The binder covers a mostly helical surface on a Streptomyces 4'-phosphopantetheinyl transferase domain-containing protein, where a phenylalanine lies among charged side chains and neighbouring loops. It is a minibinder of 94 residues and faces the target mainly through its first and fourth helices.

Target sequence: MLISDAVRRIPAHLQSAGVDLVDLARFERAVDRCGDSLAFRYFTAHERRIAKEWATEERSAAEVLAHFFGVKESVVKLMGGLPAAGRLADISVAVPDGGWGSEHWTVHLSGPLAPWSRSDHGIVGASARLEDGLALAWAAAPSEGGAP

Starting binder sequence: SKAKEVGRLAQGILKYLEDVAEEKGLVKKFSRQYAEIVSLRKKAKKIYESGDESDIEELKRIIEKLKELVKELGDYIDKEQFEELIEEVEEVLQ

Modelled complex:
């Protein structure tokens, strides 16, 4: 997928968005080198389980985690930084019924990050593999006075 | 195998704790605990590599020592996070 195509998937009606690029091969090597320690630091048990379930011959569990990492980093940018008490594991990708093929994923904020949640509309995010071995991830929140 | 899976998970938690101790400058202040973390990680790695089910009781001992280490490091680490990870490994042992 070209980066221009990936950018067009960001919902136009959302006024705030964070964007992140992830080097998939570099991230996968980090996961392989560190073993489970990196996964425990950044991901919930649910996300680690989903990464195994969404793995295919063409997309490893480590690549799925790289896409989740990109969404988490995009949320951090959307929030303007990670508060001192916050952890990346406090930003979790929720599993929708569409799974990997969904247009976007719901993002759940927990613990010290919970006050940043919007009550009416959640944060949404997505990640897409680009042709150059990168993933373009994004996260967005509804505009002020947004949804119906 | 259960020994292999638990060995891998225990190694991962111990490595994470080892890295946190280094990053937060705890190696000198908690030198005995740091040495024990490294020793337990190496033991868990060997069990993971062998996958020998006779090592399940050793893994249980490693996990209990890991709980004690987390308590001893206390407020210098994210104790709740490590307790959650340990609970996950204990569920696999059941």
């Amino acid at each position: 997928m070209l980066i221009s195509d990936a950018v067009r998937r960001i919902p136009a009606h959302l006024q705030s968005a964070g964007v992140d690029l992830v080097d998939l091969a570099r991230f996968e090597r980090a996961v392989d080198r560190c073993g489970d320690s990196l996964a425990f630091r950044y991901f919930t048990a649910h996300e680690r389980r989903i990464a195994k379930e969404w793995a295919t011959e063409e997309r490893s569990a480590a690549e799925v985690l790289a896409h989740f990492f990109g969404v988490k980093e995009s949320v951090v940018k959307l929030m303007g930084g990670l508060p001192a008490a916050g952890r990346l594991a406090d930003i979790s990708v929720a599993v929708p019924d569409g799974g990997w093929g969904s247009e976007h994923w719901t993002v759940h904020l927990s613990g010290p990050l919970a006050p940043w949640s919007r009550s009416d509309h959640g944060i949404v995010g997505a990640s897409a593999r680009l042709e150059d071995g990168l993933a373009l991830a994004w996260a967005a929140a509804p505009s002020e006075g947004g949804a119906p | 195998s259960k020994a292999k899976e638990v060995g891998r998970l225990a190694q991962g938690i111990l490595k994470y704790l080892e890295d946190v101790a280094e990053e937060k400058g705890l190696v000198k202040k908690f030198s005995r605990q740091y040495a024990e973390i490294v020793s337990l990680r190496k033991k868990a790695k060997k069990i993971y590599e062998s996958g020998d089910e006779s090592d399940i009781e050793e893994l249980k001992r490693i996990i209990e020592k890991l709980k004690e280490l987390v308590k001893e490091l206390g407020d210098y680490i994210d104790k709740e996070q490590f307790e959650e990870l340990i609970e996950e490994v204990e569920e696999v042992l059941q």

All structures and effects on binding described here come from computation, and none has been measured. Substitutions are always in the binder, and target residues are identified as such.

The first variant, I13L, alters a helix 1 isoleucine that rests against target F40. It is predicted to be very harmful. No reliable bound arrangement emerges, so there are no new contacts to explain the result, although the shape of this side chain may matter in the starting design.

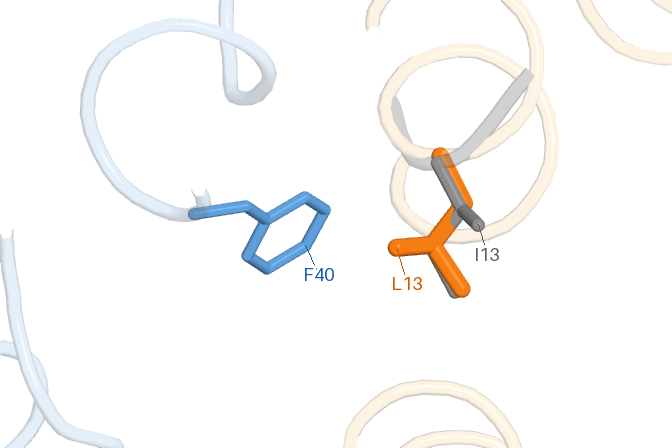
I13L near target F40, with the variant overlaid on the earlier design's pose, the old side chain in gray, the new one in orange and the target in blue. The close-ups each come from a single predicted structure, whose polar contacts are dashed; the text goes by what most predictions agree on, which may be fewer bonds.

L85H replaces a helix 4 leucine that also lies against target F40. The modelled interaction gets stronger, and this becomes the best design so far. H85 keeps the packing and adds hydrogen bonds to the target's F40 backbone and to its R48, while binder D19 and E88 gain contacts with target S37 and A45, respectively. Histidine probably suits the site because its ring can both pack and hydrogen-bond.

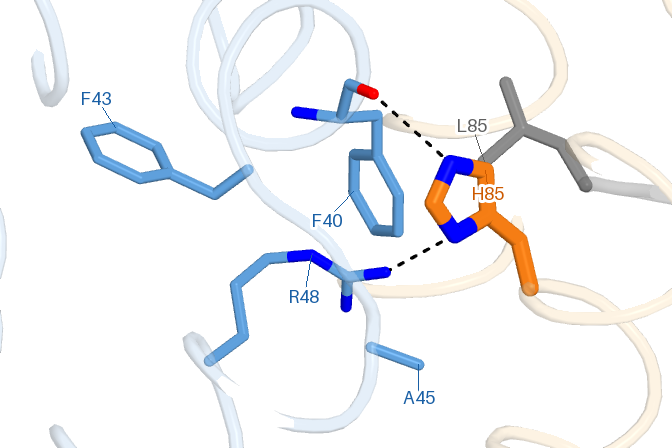
L85H with target F40, F43, A45 and R48.

L9M and A21V come together in helix 1, where L9 now only grazes target F40 and A21 has no lasting target contact. The pair is predicted to be highly advantageous, and both are carried forward. M9 packs against target F40, V21 makes no persistent contact, and nearby helix 1 residues settle against target C34 and G35. The longer, flexible methionine plausibly reaches the aromatic ring better, but its effect cannot be separated from that of V21.

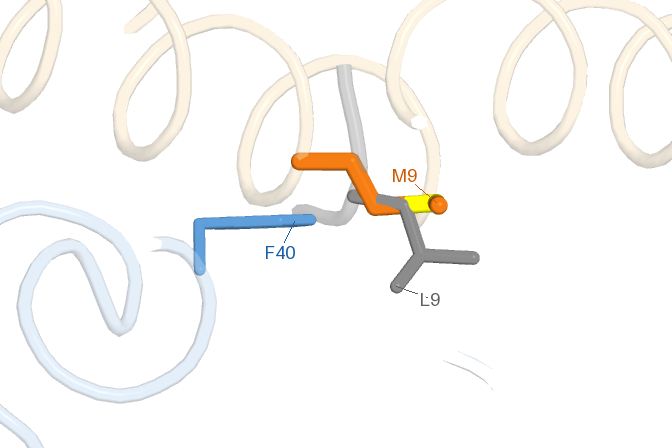
L9M beside target F40.

V20L enlarges a helix 1 valine that brushes target R41. The substitution is predicted to be harmless but brings no clear gain and is not kept. L20 has no consistent target contact, which suggests that this position is peripheral.

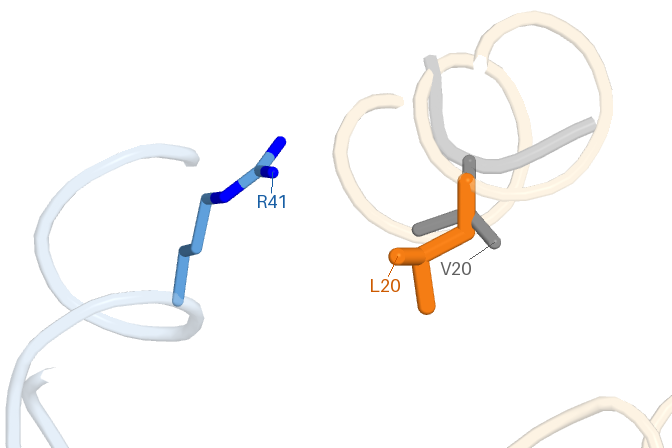
V20L beside target R41.

I13L is tried again, now alongside M9, V21 and H85, with the isoleucine still against target F40. The modelled interaction gets much weaker, and I13 stays. Leucine also packs on target F40, but binder R8 and Q11 lose their packing on the target's C34–G35 loop. The different branching may shift how helix 1 sits in this design.

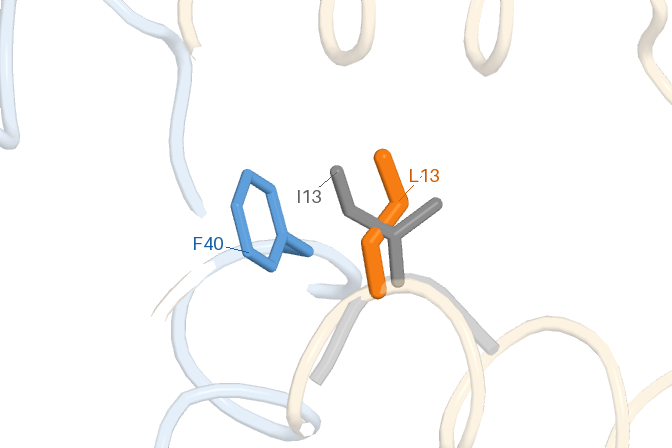
I13L beside target F40.

Q11R replaces a helix 1 glutamine that lies against target C34 and G35. It is predicted to be harmful and is dropped. R11 only skims target G35, and binder R8 and K15 also lose packing on that loop. A longer, charged side chain may fit poorly against this stretch of small residues.

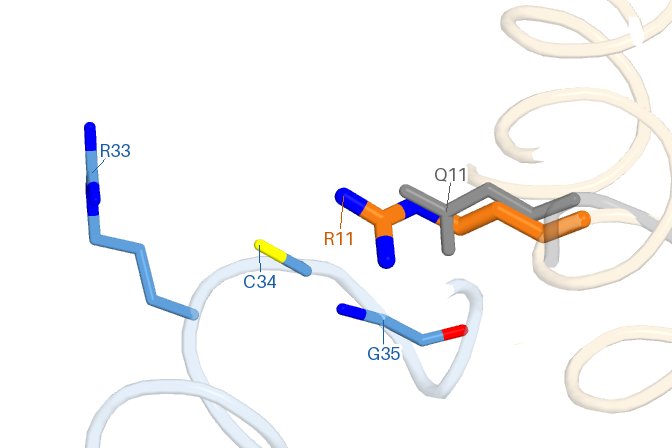
Q11R with target R33, C34 and G35.

D19E lengthens a helix 1 aspartate that makes marginal contact with target R41. The modelled interaction gets weaker, so D19 is retained. E19 forms a salt bridge with target R41, yet binder R8 and Q11 lose their packing on the target's C34–G35 loop. The new charge pair apparently does not repay what is lost further along the helix.

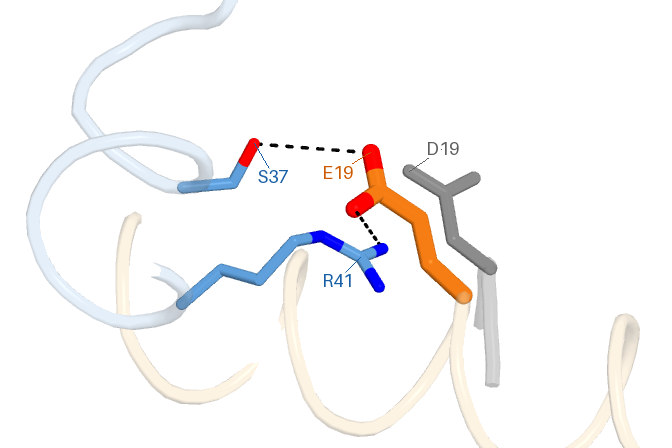
D19E with target S37 and R41.

The next variant combines I13L, at the contact with target F40, and V92E, at a helix 4 position with no regular target partner. Together they are predicted to be helpful, and both enter the best design so far. L13 packs on target F40, E92 forms a salt bridge with target K52, and binder H85 gains a hydrogen bond to the target's F43 backbone along with packing on its T44 and A45. Because I13L alone is damaging in the same background, the gain points to V92E, perhaps through better anchoring of helix 4. Whether leucine is preferable to isoleucine once E92 is present remains untested.

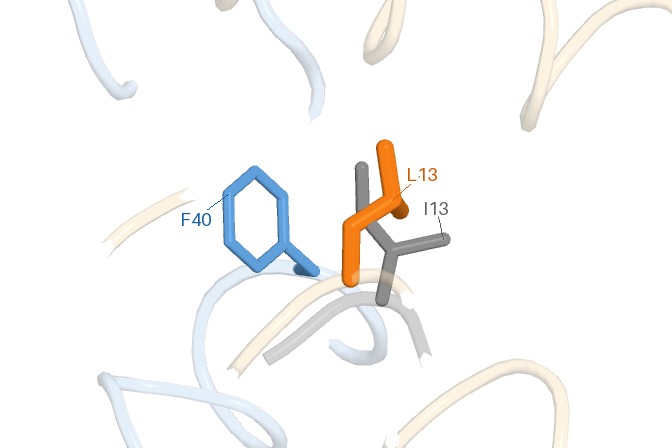
I13L, from the variant that also carries V92E, beside target F40.

D78Q and E84L remove two negative charges. D78, in a binder loop, packs and forms a salt bridge with target R87, while E84 in helix 4 lightly touches target A45. The combination is predicted to be severely damaging and is discarded. The binder cannot be placed with confidence. Loss of the charge pair with target R87 is a plausible cause, though neither substitution is tested alone.

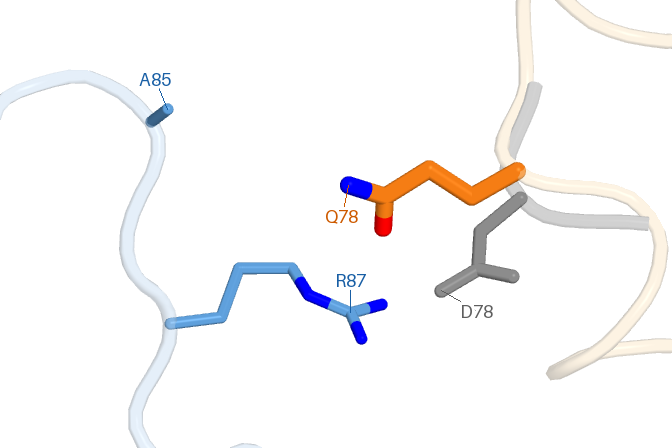
D78Q with target A85 and R87, the variant overlaid on the earlier design's pose.

D19E returns together with G74A. D19 is at the fringe of target R41, and the binder loop residue G74 has no stable target contact. The modelled interaction is essentially unchanged, and neither is adopted. E19 again pairs with target R41, and A74 finds no steady partner. In both variants containing it, this extra salt bridge comes without a net predicted benefit, possibly because binder E23 already engages the same arginine.

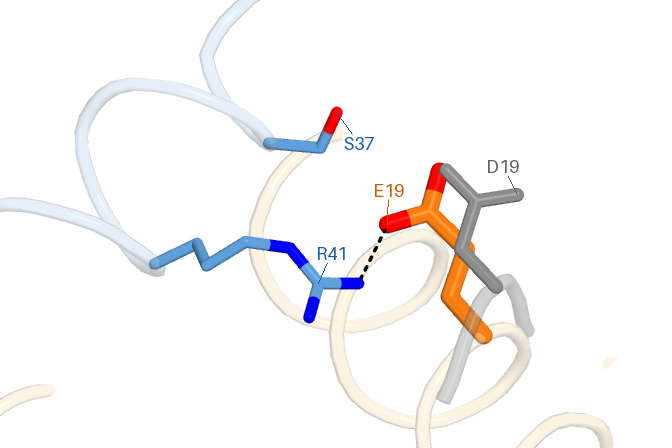
D19E, from the variant that also carries G74A, with target S37 and R41.

D19N and E91V alter that same aspartate near target R41 and a helix 4 glutamate that forms a salt bridge with target R49. This variant is predicted to be very harmful and is set aside. It yields no dependable model of the complex. Since D19 contributes little contact, loss of the E91 charge is the likelier cause, but the pairing leaves this open.

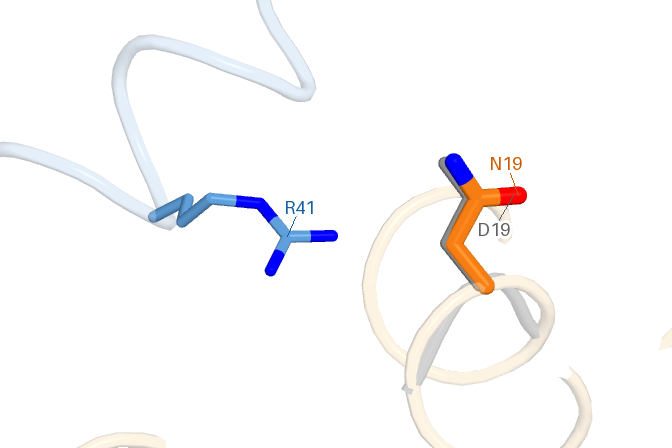
D19N beside target R41, the variant overlaid on the earlier design's pose.

H85M replaces the histidine that hydrogen-bonds to the backbone of target F40 and F43 and packs on target F40, T44 and A45. The modelled interaction gets far weaker, and histidine is kept. Of those contacts, M85 retains only the packing on target F40. Methionine and the original leucine both fare worse than histidine, which suggests that the site rewards hydrogen bonding beyond hydrophobic contact alone.

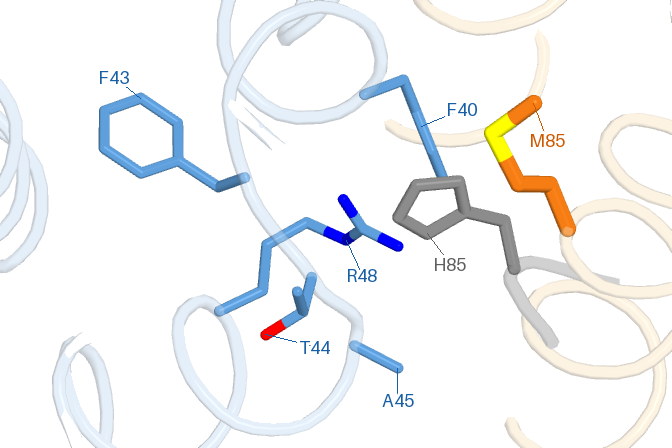
H85M with target F40, F43, T44, A45 and R48.

E23M and E92Q change two glutamates that form salt bridges, one from helix 1 to target R41 and the other from helix 4 to target K52. The pair is predicted to be highly damaging and is not retained. No trustworthy binding pose is found. Neutral side chains presumably complement these basic residues less well, although the share of each substitution is unknown.

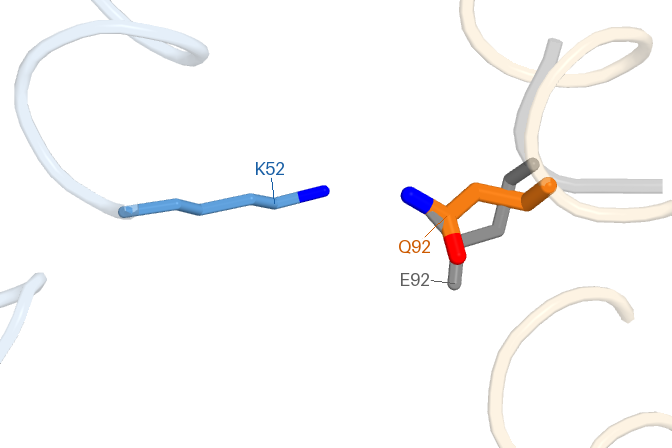
E92Q beside target K52.

R8W and E91A affect a helix 1 arginine that pairs with target D32 and D36 and the glutamate that pairs with target R49. Here the modelled interaction gets much weaker, leaving the best design so far unchanged. Neither new residue holds a target contact, binder M9 loses its packing on target F40, and binder H85 loses its contacts with target F43 and T44. Removing charge pairs on both helices may loosen the centre of the interface, and the bulk of tryptophan could also contribute.

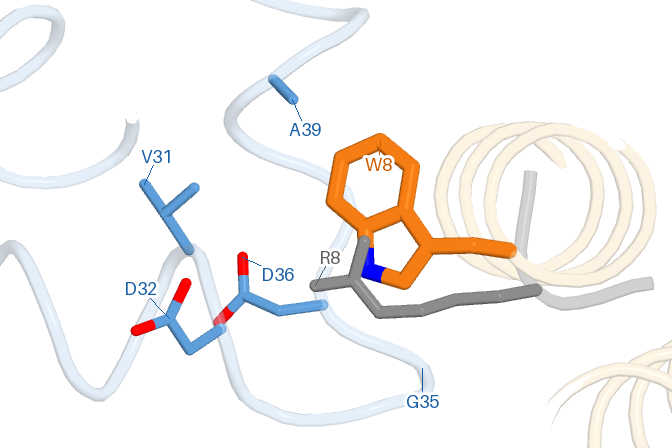
R8W with target V31, D32, G35, D36 and A39.

Y16F and E88L make two positions less polar. Y16 in helix 1 lies against target F40 and R41, while E88 in helix 4 packs on target A45 and R48 and forms a salt bridge with the latter. The substitutions are predicted to be tolerated, with no clear gain, and are not carried forward. F16 keeps the tyrosine's packing, and L88 rests on target A45, R48 and R49, although binder H85 loses its hydrogen bond to target F43. Packing along the arginine side chains may offset the lost polar contacts.

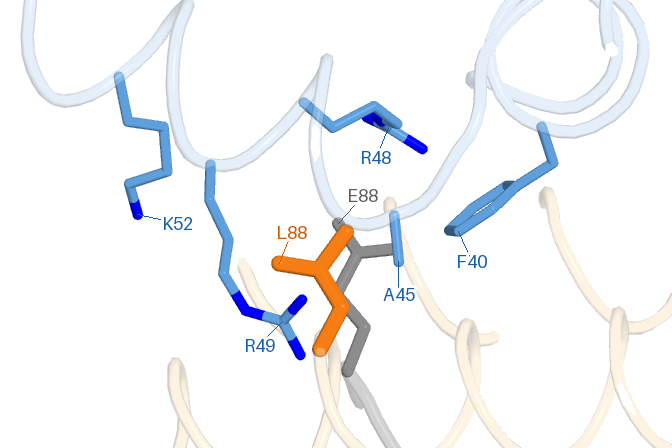
E88L with target F40, A45, R48, R49 and K52.

The best design overall carries L9M, I13L, A21V, L85H and V92E. Its interface is predicted with confidence, and its modelled interaction is far stronger than that of the starting design.

Final binder sequence: SKAKEVGRMAQGLLKYLEDVVEEKGLVKKFSRQYAEIVSLRKKAKKIYESGDESDIEELKRIIEKLKELVKELGDYIDKEQFEEHIEEVEEELQ

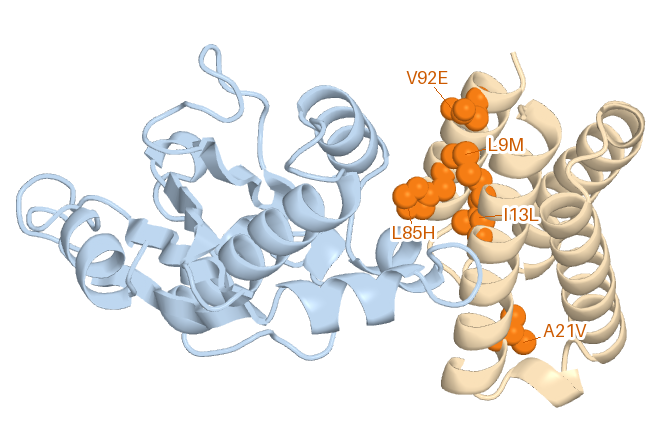
The whole final complex, with the target in pale blue, the binder in pale orange and the side chains that differ from the start as orange spheres.

The predictions favor a binder that surrounds target F40 with hydrophobic side chains from helix 1: methionine at position 9, an aliphatic residue at 13 and an aromatic ring at 16, whose hydroxyl appears dispensable. At binder position 85 they favor histidine, which packs while hydrogen-bonding to the backbone of target F40 and F43. Around this centre they favor complementary charges, with binder R8 facing target D32 and D36, and binder E23, D78, E91 and E92 facing target R41, R87, R49 and K52, respectively. Support for most of these pairs comes from double substitutions, so their individual weights are uncertain.

The predictions argue against removing those charges, placing a purely hydrophobic residue at binder position 85, putting arginine at position 11 beside the target's C34–G35 loop, or using L13 without E92. Not every salt bridge appears to matter: glutamate at binder position 19 adds one without predicted benefit, and position 88 accepts leucine when it accompanies Y16F.